# Side-chain replacements in an antibody against Csm2

The surface covered by the antibody was mostly helical, with an adjoining loop, and it mixed nonpolar side chains with acidic and basic ones. It belonged to the CRISPR system Cms protein Csm2 from Chloroflexota. All structures and binding outcomes described here were computed, not measured.

Target sequence: MSRINLNAIVVQGDAATLVAEAEELGKQLVQQRLSTSQIRNIFGTVRRIEMNWPERPQDEAERQRVTKSQRELLLLKPKMAYQAKRERGRGVGMLTDVLSEAIDLVGKDRTKFQHFVDFFEAILAYHKAHGGN

Starting antibody Fv: VH: QVQLVQSGAEVKKPGASVKVSCKASGYTFLIVYVNWVRQATGQGLEWMGWIQLVLGITGYAQKFQGRVTMTRNTSISTAYMELSSLRSEDTAVYYCARREFTSKAYGLYYWGQGTTVTVSS VL: QSVLTQPPSVSAAPGQKVTISCSGSSSNSLGGGVSWYQQLPGTAPKLLIYDYNKRPSGIPDRFSGSKSGTSATLGITGLQTGDEADYYCGTRDGNSQRGKVFGGGTKLTVL

Predicted structure:
């Protein structure tokens, strides 16, 4: 299986690569019978982190929220690995492997986090567009 | 090309509810987030909230919390905004809008044509 | 009651340059990116500038944007009568996920 160009997507913010790779992964997830109920908790966690992550921290309290948000994002990796291990199909594992690698590229950079969020949302949109439940 | 087409004008009495629809046409992506923005006559733009179409999750501006409900029907690519307990100050043009999916920016690139809602006794 | 402050009106002659300011507040430093919208009479807003200074495809380079501190500026050069419109700045609303907040608007008159 070809590696997804996550550096272009997350680090460089290459929108064309994001769209192309998200569509391909979304189609594959439909084939693997992934349902949105299987990843609702993962997506909900990402949304909570996005809500709490300041874009331009103005003081030490906001800088601490950046550190906390990055920590919460990194801790999503073991949670995804655990959920993927519990599933017998390939869909959850296929998605969580890609998301886990993408998370490693985010660091404390809010722009890279937004690229990660956009990619995850694009995958879900294409999954739905190609008949996913 | 994404187009957002909204339902027609509405006239309502105080205390009633209104539900405005926003249908994506020319669809090449599943709409992920639809924002609702209103504009009273001679006034500025006021953000009301958003809905995420795939999962149905919403975020409302504090001012509208408790009066606004946003829903969707993904099979027909349509978002809805319902505003209850209408009063005269809710008279406005209501827009749906969303960002360019392939853009890194937070700007609202696509806008519906607007739906005029008039609240009068 | 806009969180973002814009002058209510500006004017200039055709061919001239005008700038429109957008000032943040104690609750919003404009750190979430600034967008600018043009609203011609009777129409929906149109995105002119996003992420402080970037133009969507189809917007001529005589429209420009910048940010300094908690203030943003839209610049329009080579003014045309067709530029007569209302202009709004917009940004992300603090900690609200994907929430938006707009300035009060500026009416541009081309004399």
């Amino acid at each position: 299986m070809s590696r997804i160009n996550l550096n272009a997507i997350v680090v460089q913010g290459d929108a064309a690569t994001l769209v192309a790779e998200a569509e391909e992964l979304g189609k594959q997830l439909v084939q693997q019978r992934l349902s949105t109920s299987q990843i609702r908790n993962i997506f909900g966690t990402v949304r909570r982190i996005e809500m709490n992550w300041p874009e331009r921290p103005q003081d030490e309290a906001e800088r601490q929220r950046v550190t906390k948000s990055q920590r919460e994002l990194l801790l999503l990796k073991p949670k995804m690995a655990y959920q993927a291990k519990r599933e017998r199909g390939r869909g959850v594992g296929m998605l969580t492997d890609v998301l886990s690698e993408a998370i490693d590229l985010v660091g404390k950079d809010r722009t890279k986090f937004q690229h990660f969020v956009d990619f995850f949302e694009a995958i879900l949109a294409y999954h739905k567009a190609h008949g996913g439940n | 090309q994404v187009q957002l087409v909204q339902s027609g004008a509405e006239v309502k009495k105080p205390g009633a509810s209104v539900k405005v629809s926003c249908k994506a046409s020319g669809y090449t992506f599943l709409i992920v987030y639809v924002n609702w923005v209103r504009q009273a006559t001679g006034q500025g733009l006021e953000w009301m909230g958003w809905i995420q179409l795939v999962l149905g999750i919403t975020g409302y501006a504090q001012k509208f919390q408790g009066r606004v409900t946003m829903t969707r029907n993904t099979s027909i690519s349509t978002a809805y905004m319902e505003l209850s307990s209408l009063r005269s100050e809710d008279t406005a043009v209501y827009y749906c809008a969303r960002r360019e999916f392939t853009s890194k920016a937070y700007g609202l690139y696509y806008w519906g044509q607007g739906t005029t809602v008039t609240v009068s006794s | 009651q806009s969180v973002l402050t814009q002058p209510p009106s500006v004017s200039a002659a055709p061919g001239q340059k005008v700038t429109i300011s957008c000032s943040g507040s104690s609750s919003n430093s404009l750190g979430g990116g600034v967008s600018w919208y043009q609203q011609l009479p009777g129409t929906a807003p149109k995105l002119l500038i996003y992420d402080y200074n970037k133009r969507p495809s189809g917007i001529p380079d005589r429209f420009s944007g910048s940010k300094s501190g908690t203030s943003a500026t839209l610049g329009i050069t080579g003014l045309q009568t067709g530029d007569e419109a209302d202009y709004y700045c917009g940004t992300r609303d603090g900690n609200s996920q994907r929430g938006k907040v707009f300035g009060g608007g500026t009416k541009l008159t081309v004399l």

Residues are numbered sequentially along each chain, not by an antibody scheme. Each mutant was made from and compared with the parent sequence, meaning the best design up to that point.

## Heavy-chain F29→M and Q52→L, light-chain G32→R

These replacements exchanged a ring for a flexible side chain in CDR-H1, removed an amide from CDR-H2 and added a charge to CDR-L1. The starting antibody could not be placed reliably on Csm2, so its contacts were unknown. The mutant ranked lower, and its own placement was too uncertain to show why.

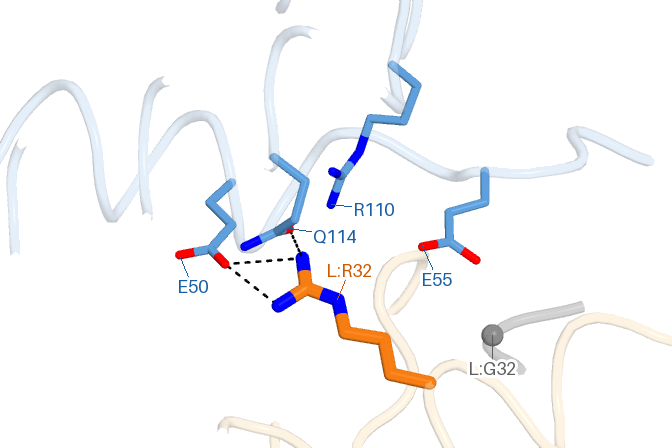
Light-chain G32→R is shown with the old residue in gray, the new one in orange and target E50, E55, R110 and Q114 in blue. These views use one predicted model apiece and draw its polar contacts as dashes; the text follows the consensus of the predictions, so the two can differ.

## Heavy-chain F101→Y, light-chain S29→V

The ring of F101 in CDR-H3 gained a hydroxyl, while S29 in CDR-L1 gave way to a branched hydrocarbon. The pair was predicted to impair binding, and no dependable complex emerged.

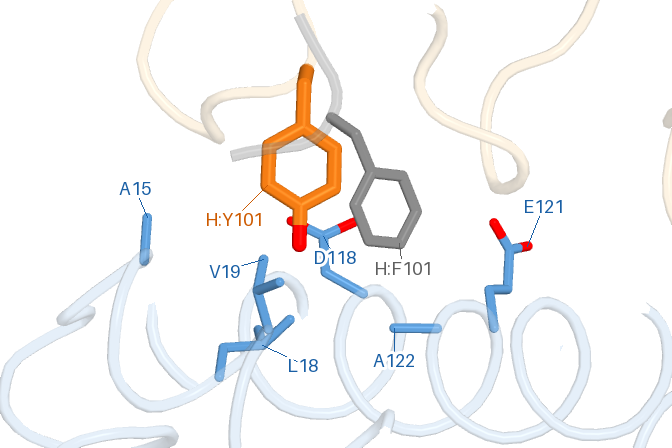
Heavy-chain F101→Y is shown with target A15, V19, D118 and E121.

## Heavy-chain L55→W

Tryptophan replaced a CDR-H2 leucine whose partners were unknown. This mutant was a poorer predicted binder. The double ring may have been too bulky, although no reliable contacts were available to test that idea.

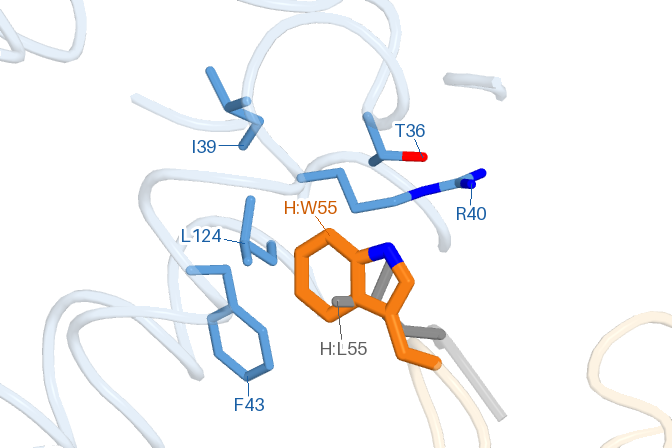
Heavy-chain L55→W appears with target I39, R40, F43 and L124.

## Heavy-chain V32→H, F101→V and K104→N

CDR-H1 gained an imidazole, and CDR-H3 lost both an aromatic ring and a positive charge. The mutant underperformed in silico. Its binding mode was unresolved, and the three effects could not be separated.

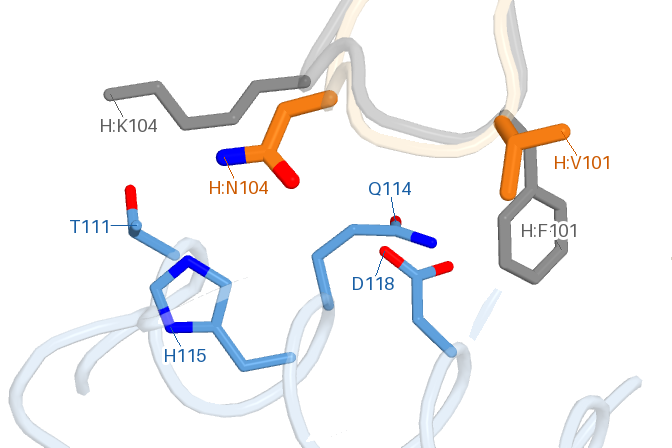
Heavy-chain K104→N and F101→V appear with target T111, Q114, H115 and D118, with the old binder laid onto the new pose.

## Heavy-chain L55→W, light-chain G31→Y and R92→H

Here the CDR-H2 tryptophan was combined with a tyrosine in CDR-L1 and a histidine in CDR-L3. By the model, this antibody was less likely to bind. Its position was again uncertain, but the result agreed with that for the tryptophan alone.

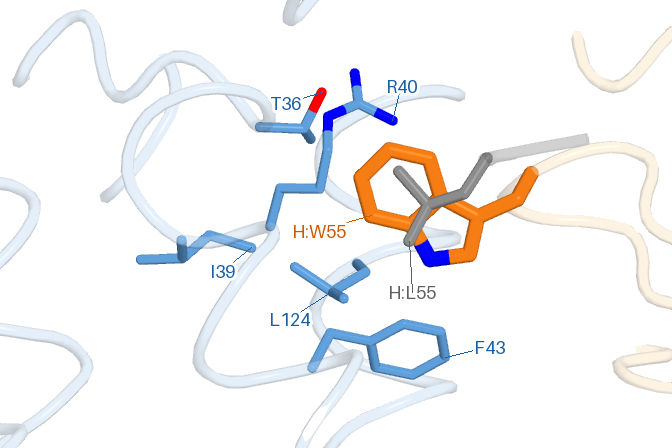
Heavy-chain L55→W is drawn with target T36, I39, F43 and L124.

## Heavy-chain F29→S

A small, polar serine took the place of the CDR-H1 phenylalanine. The mutant ranked below the parent sequence. No trustworthy interface was available, so the ring might have mattered either for contact or for the shape of the loop.

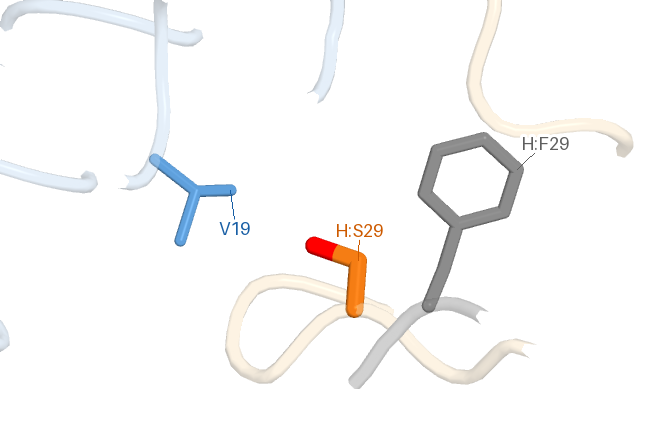
Heavy-chain F29→S appears with target V19, with the old binder overlaid on the new pose.

## Heavy-chain L30→F

At the next position, an aliphatic side chain became a larger aromatic one. The replacement was predicted to impair binding, with no credible pose to explain the loss.

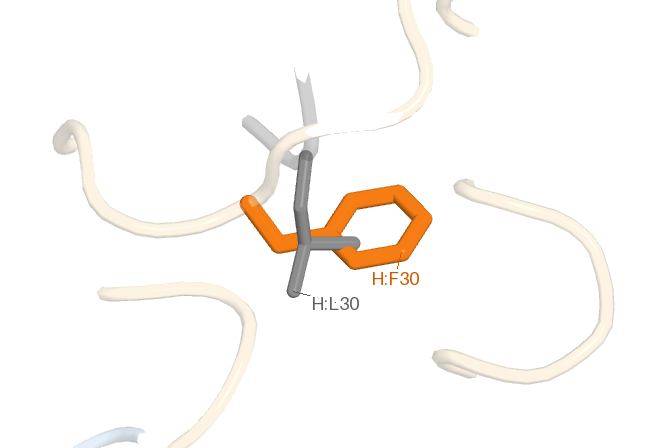
Heavy-chain L30→F is shown with the old binder laid onto the new pose and no target residue near enough to draw.

## Heavy-chain Q52→I and F101→R, light-chain G32→R

Arginines entered CDR-H3 and CDR-L1, and the CDR-H2 glutamine became nonpolar. The result was a poorer predicted binder whose contacts could not be assigned.

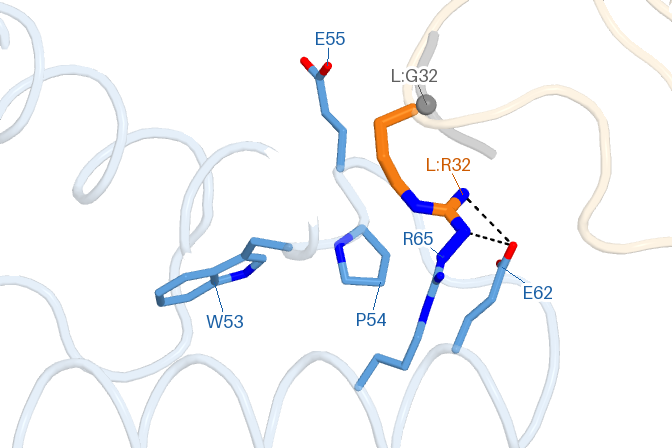
Light-chain G32→R appears with target W53, E55, E62 and R65, with the old binder superimposed on the new pose.

## Heavy-chain F101→Y, light-chain Y52→N and N95→S

Tyrosine at heavy-chain position 101 was now paired with smaller polar residues in CDR-L2 and CDR-L3. This mutant ranked lower and also lacked a well-defined pose. The starting antibody remained the parent sequence.

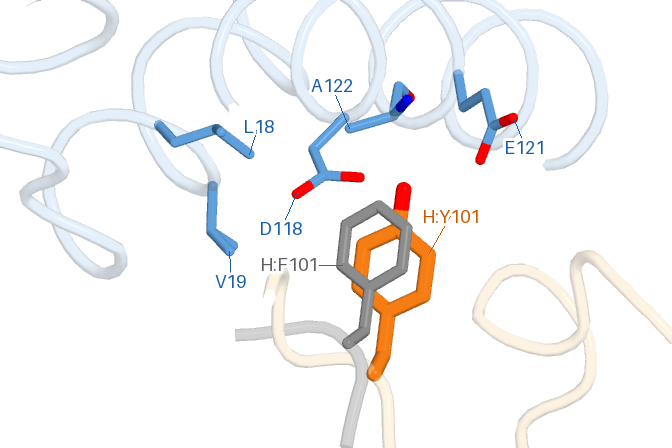
Heavy-chain F101→Y is drawn with target L18, V19, D118 and E121.

## Heavy-chain I31→L, light-chain R92→K

One replacement moved a methyl branch in CDR-H1, and the other exchanged basic residues in CDR-L3. Neither old residue had known contacts. The mutant was a far better predicted binder and became the parent sequence.

The complex could now be interpreted. Heavy-chain L31 packed against target E121 and A122, whereas light-chain K92 lay near target R110, a potentially repulsive pairing. Leucine branches farther from the backbone than isoleucine and may have fitted the helix better, but neither replacement was tested alone.

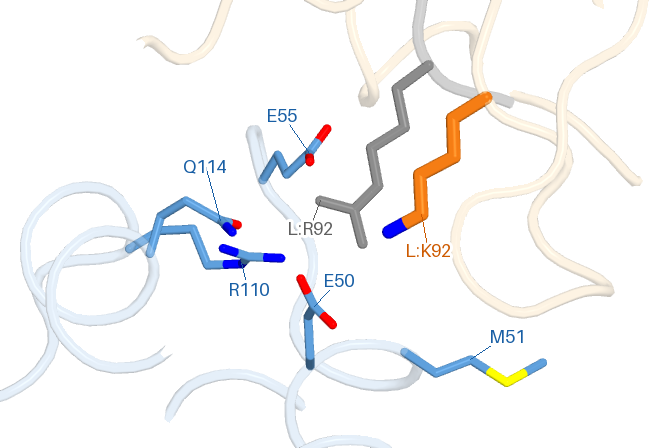
Light-chain R92→K is shown with target E50, M51, E55 and R110.

## Light-chain K92→R and G94→P

In CDR-L3, arginine was restored where K92 had been near target R110, and proline replaced G94, which had grazed target M51. The ranking was essentially unchanged, and the parent sequence was kept.

Light-chain R92 formed a salt bridge with target E55 and a hydrogen bond to the M51 backbone, while the proline only brushed M51. These attractive contacts brought no net gain. Tolerance of arginine suggested that heavy-chain L31 had driven the earlier improvement, although the proline left that inference open.

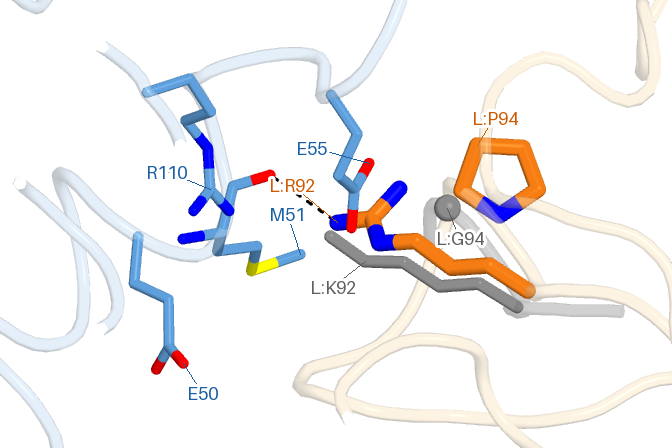
Light-chain K92→R and G94→P appear with target E50, M51, E55 and R110.

## Heavy-chain L30→I

L30 in CDR-H1, which rested against target Y126, was replaced by its isomer. The mutant outperformed the parent sequence in silico and was carried forward.

Isoleucine touched target A125 as well as Y126. Because the replacement was made alone, the gain could be assigned to it. Its branch near the backbone probably suited the shallow surface beside the alanine, a preference for shape over size that was consistent with the earlier loss with phenylalanine.

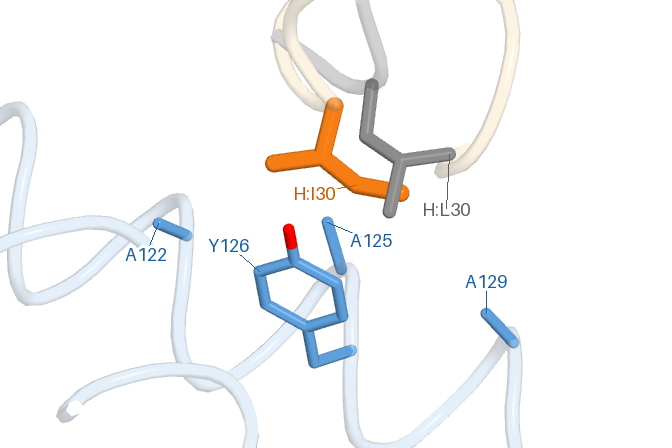
Heavy-chain L30→I is drawn with target A122, A125, Y126 and A129.

## Heavy-chain F29→S and I30→P

Serine replaced F29, which lay against target V19, and proline replaced I30, which contacted target A125 and Y126. Predicted binding stayed about the same, and neither replacement was kept.

Serine made no lasting contact, but proline packed against target A122 and Y126. Since F29→S alone had lowered the rank of the starting antibody, either the compact proline compensated or the phenylalanine mattered less in this background.

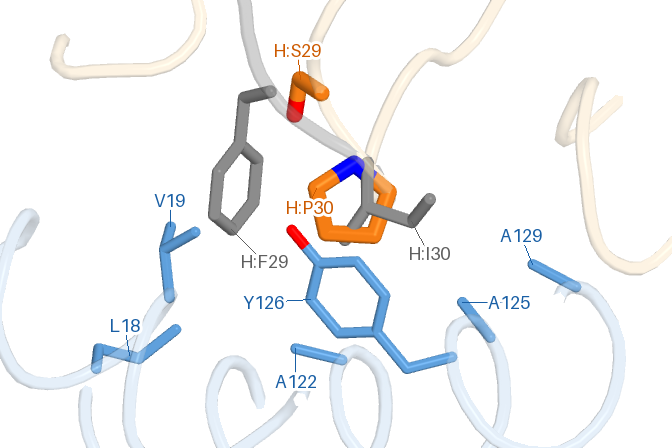
Heavy-chain I30→P and F29→S appear with target V19, A122, A125 and Y126.

## Heavy-chain T102→S

This replacement removed a methyl group from a CDR-H3 residue with no persistent target contact. The mutant ranked about level with the parent sequence and was not adopted.

Serine likewise found no steady partner, although heavy-chain I57 gained packing against target F43. In this pose the methyl group apparently contributed little.

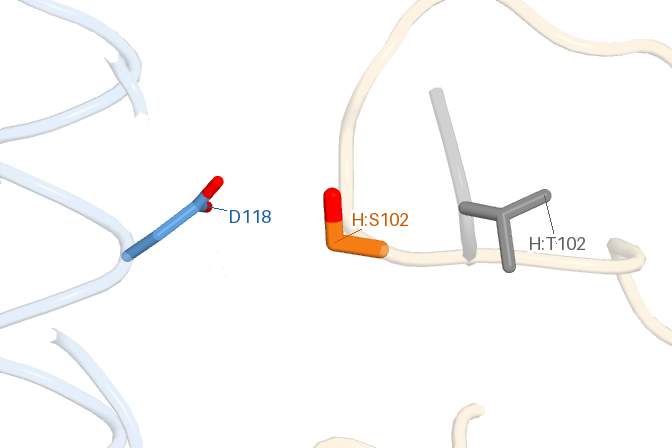
Heavy-chain T102→S appears with target D118, with the old binder laid onto the new pose.

## Heavy-chain I57→Q and K104→Q, light-chain Q97→D

Before replacement, I57 in CDR-H2 had only skimmed target F43 and R47, and K104 in CDR-H3 had no stable partner. Q97 in CDR-L3 had packed against target R47 and hydrogen-bonded to its backbone and to target E50. Together the replacements were predicted to improve binding, and all three entered the parent sequence.

Light-chain D97 formed a salt bridge with target R47, heavy-chain Q57 lay against target F43, and heavy-chain Q104 remained unengaged. Heavy-chain T102, though unchanged, now hydrogen-bonded to target Q114, packed against V117 and bonded through its own backbone to D118. Heavy-chain Y33 lost its packing against target E121, and light-chain S29 lost a hydrogen bond to target E62. The new charge pair and closer seating of CDR-H3 plausibly outweighed these losses, but no single replacement could be credited.

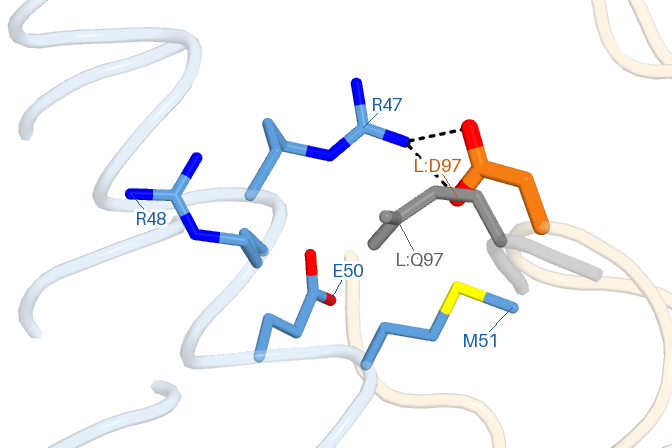
Light-chain Q97→D is shown with target R47, R48, E50 and M51.

## Heavy-chain Y33→H and W50→Y

Smaller rings replaced Y33 in CDR-H1, which hydrogen-bonded to target E121, and W50 in CDR-H2, which lightly touched target R47. The mutant was less likely to bind, by the model, and was set aside.

Histidine kept the bond to E121 and the new tyrosine bonded to R47, while heavy-chain S103 lost its packing against target Q114. The contacts explained the decline only in part. The larger rings may have helped to support neighboring loops.

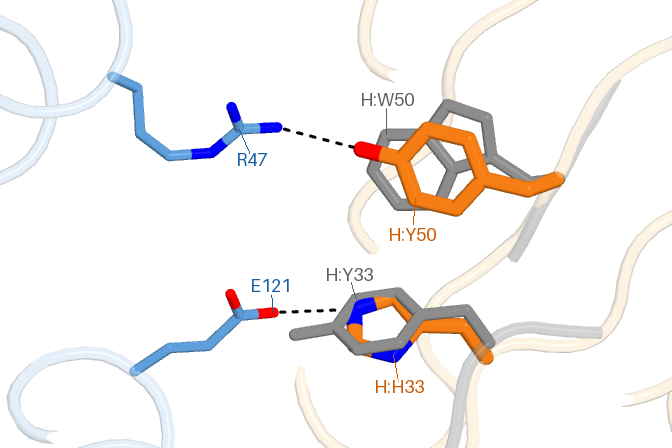
Heavy-chain Y33→H and W50→Y appear with target R47 and E121.

## Heavy-chain F29→N and T102→S, light-chain D97→S

In the parent sequence, heavy-chain F29 contacted target V19, and heavy-chain T102 hydrogen-bonded to target Q114 and D118 while packing against V117 and D118. Light-chain D97 paired with target R47. The mutant ranked far lower, so the parent sequence stood.

Asparagine lost the V19 contact. Heavy-chain S102 kept the hydrogen bonds but not the packing, and its neighbor S103 no longer rested on target Q114. Light-chain S97 offered R47 a hydrogen bond in place of the salt bridge. New hydrogen bonds, between the backbones of light-chain G31 and target R56 and from light-chain K67 to target Q58, did not make up the difference.

Lost packing and charge pairing were the likely causes, in unknown proportions. The earlier neutral result for T102→S did not clear it here, because the threonine had then made no steady contact.

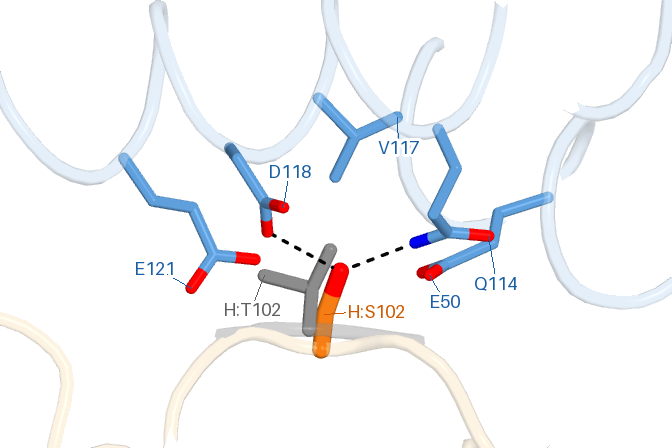
Heavy-chain T102→S is drawn with target Q114, V117, D118 and E121.

## The highest-ranked design

The best design carried heavy-chain L30→I, I31→L, I57→Q and K104→Q with light-chain R92→K and Q97→D. It ranked far above the starting antibody, and its interface was predicted with confidence.

Final sequence: VH: QVQLVQSGAEVKKPGASVKVSCKASGYTFILVYVNWVRQATGQGLEWMGWIQLVLGQTGYAQKFQGRVTMTRNTSISTAYMELSSLRSEDTAVYYCARREFTSQAYGLYYWGQGTTVTVSS VL: QSVLTQPPSVSAAPGQKVTISCSGSSSNSLGGGVSWYQQLPGTAPKLLIYDYNKRPSGIPDRFSGSKSGTSATLGITGLQTGDEADYYCGTKDGNSDRGKVFGGGTKLTVL

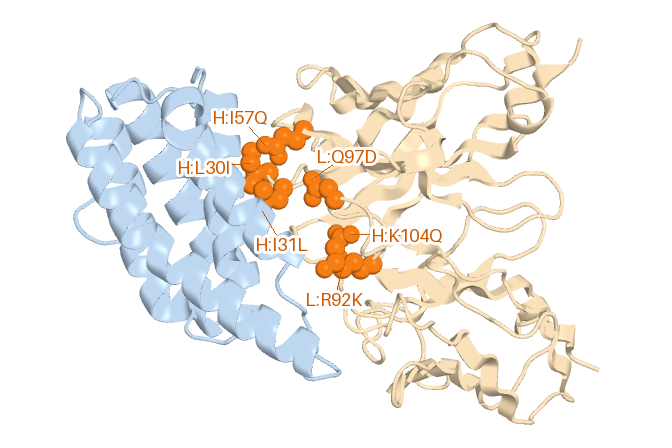
The whole final complex is shown with the target in pale blue, the binder in pale orange and side chains that differ from the start as orange spheres.

## What the predictions favored on Csm2

On the helical surface around target A122, A125 and Y126, the predictions favored well-shaped aliphatic side chains: isoleucine at heavy-chain position 30 and, on less direct evidence, leucine at 31. Heavy-chain V54 and L55 extended this packing around target A125, while heavy-chain F29 and F101 covered target V19 and A15, respectively. Heavy-chain Q57 met target F43.

At polar sites, the favored side chains offered bulk or charge as well as hydrogen bonds. Heavy-chain Y33 bonded to target E121, and heavy-chain T102 both bonded and packed around target Q114, V117 and D118. The light chain supplied complementary charges, pairing its D97 with target R47, D51 with R56, K92 with E55, and R98 with E50 and E121. None of these pairs was tested in isolation, and some like charges remained close, including light-chain K92 and target R110.

The predictions argued against large rings at heavy-chain positions 30 and 55, at least in the starting background, and against shrinking heavy-chain Y33 and W50 together. Every mutant that replaced heavy-chain F101 also ranked lower, though always alongside other replacements. The strongest warning was against giving up nonpolar packing and a salt bridge together, even in exchange for additional hydrogen bonds.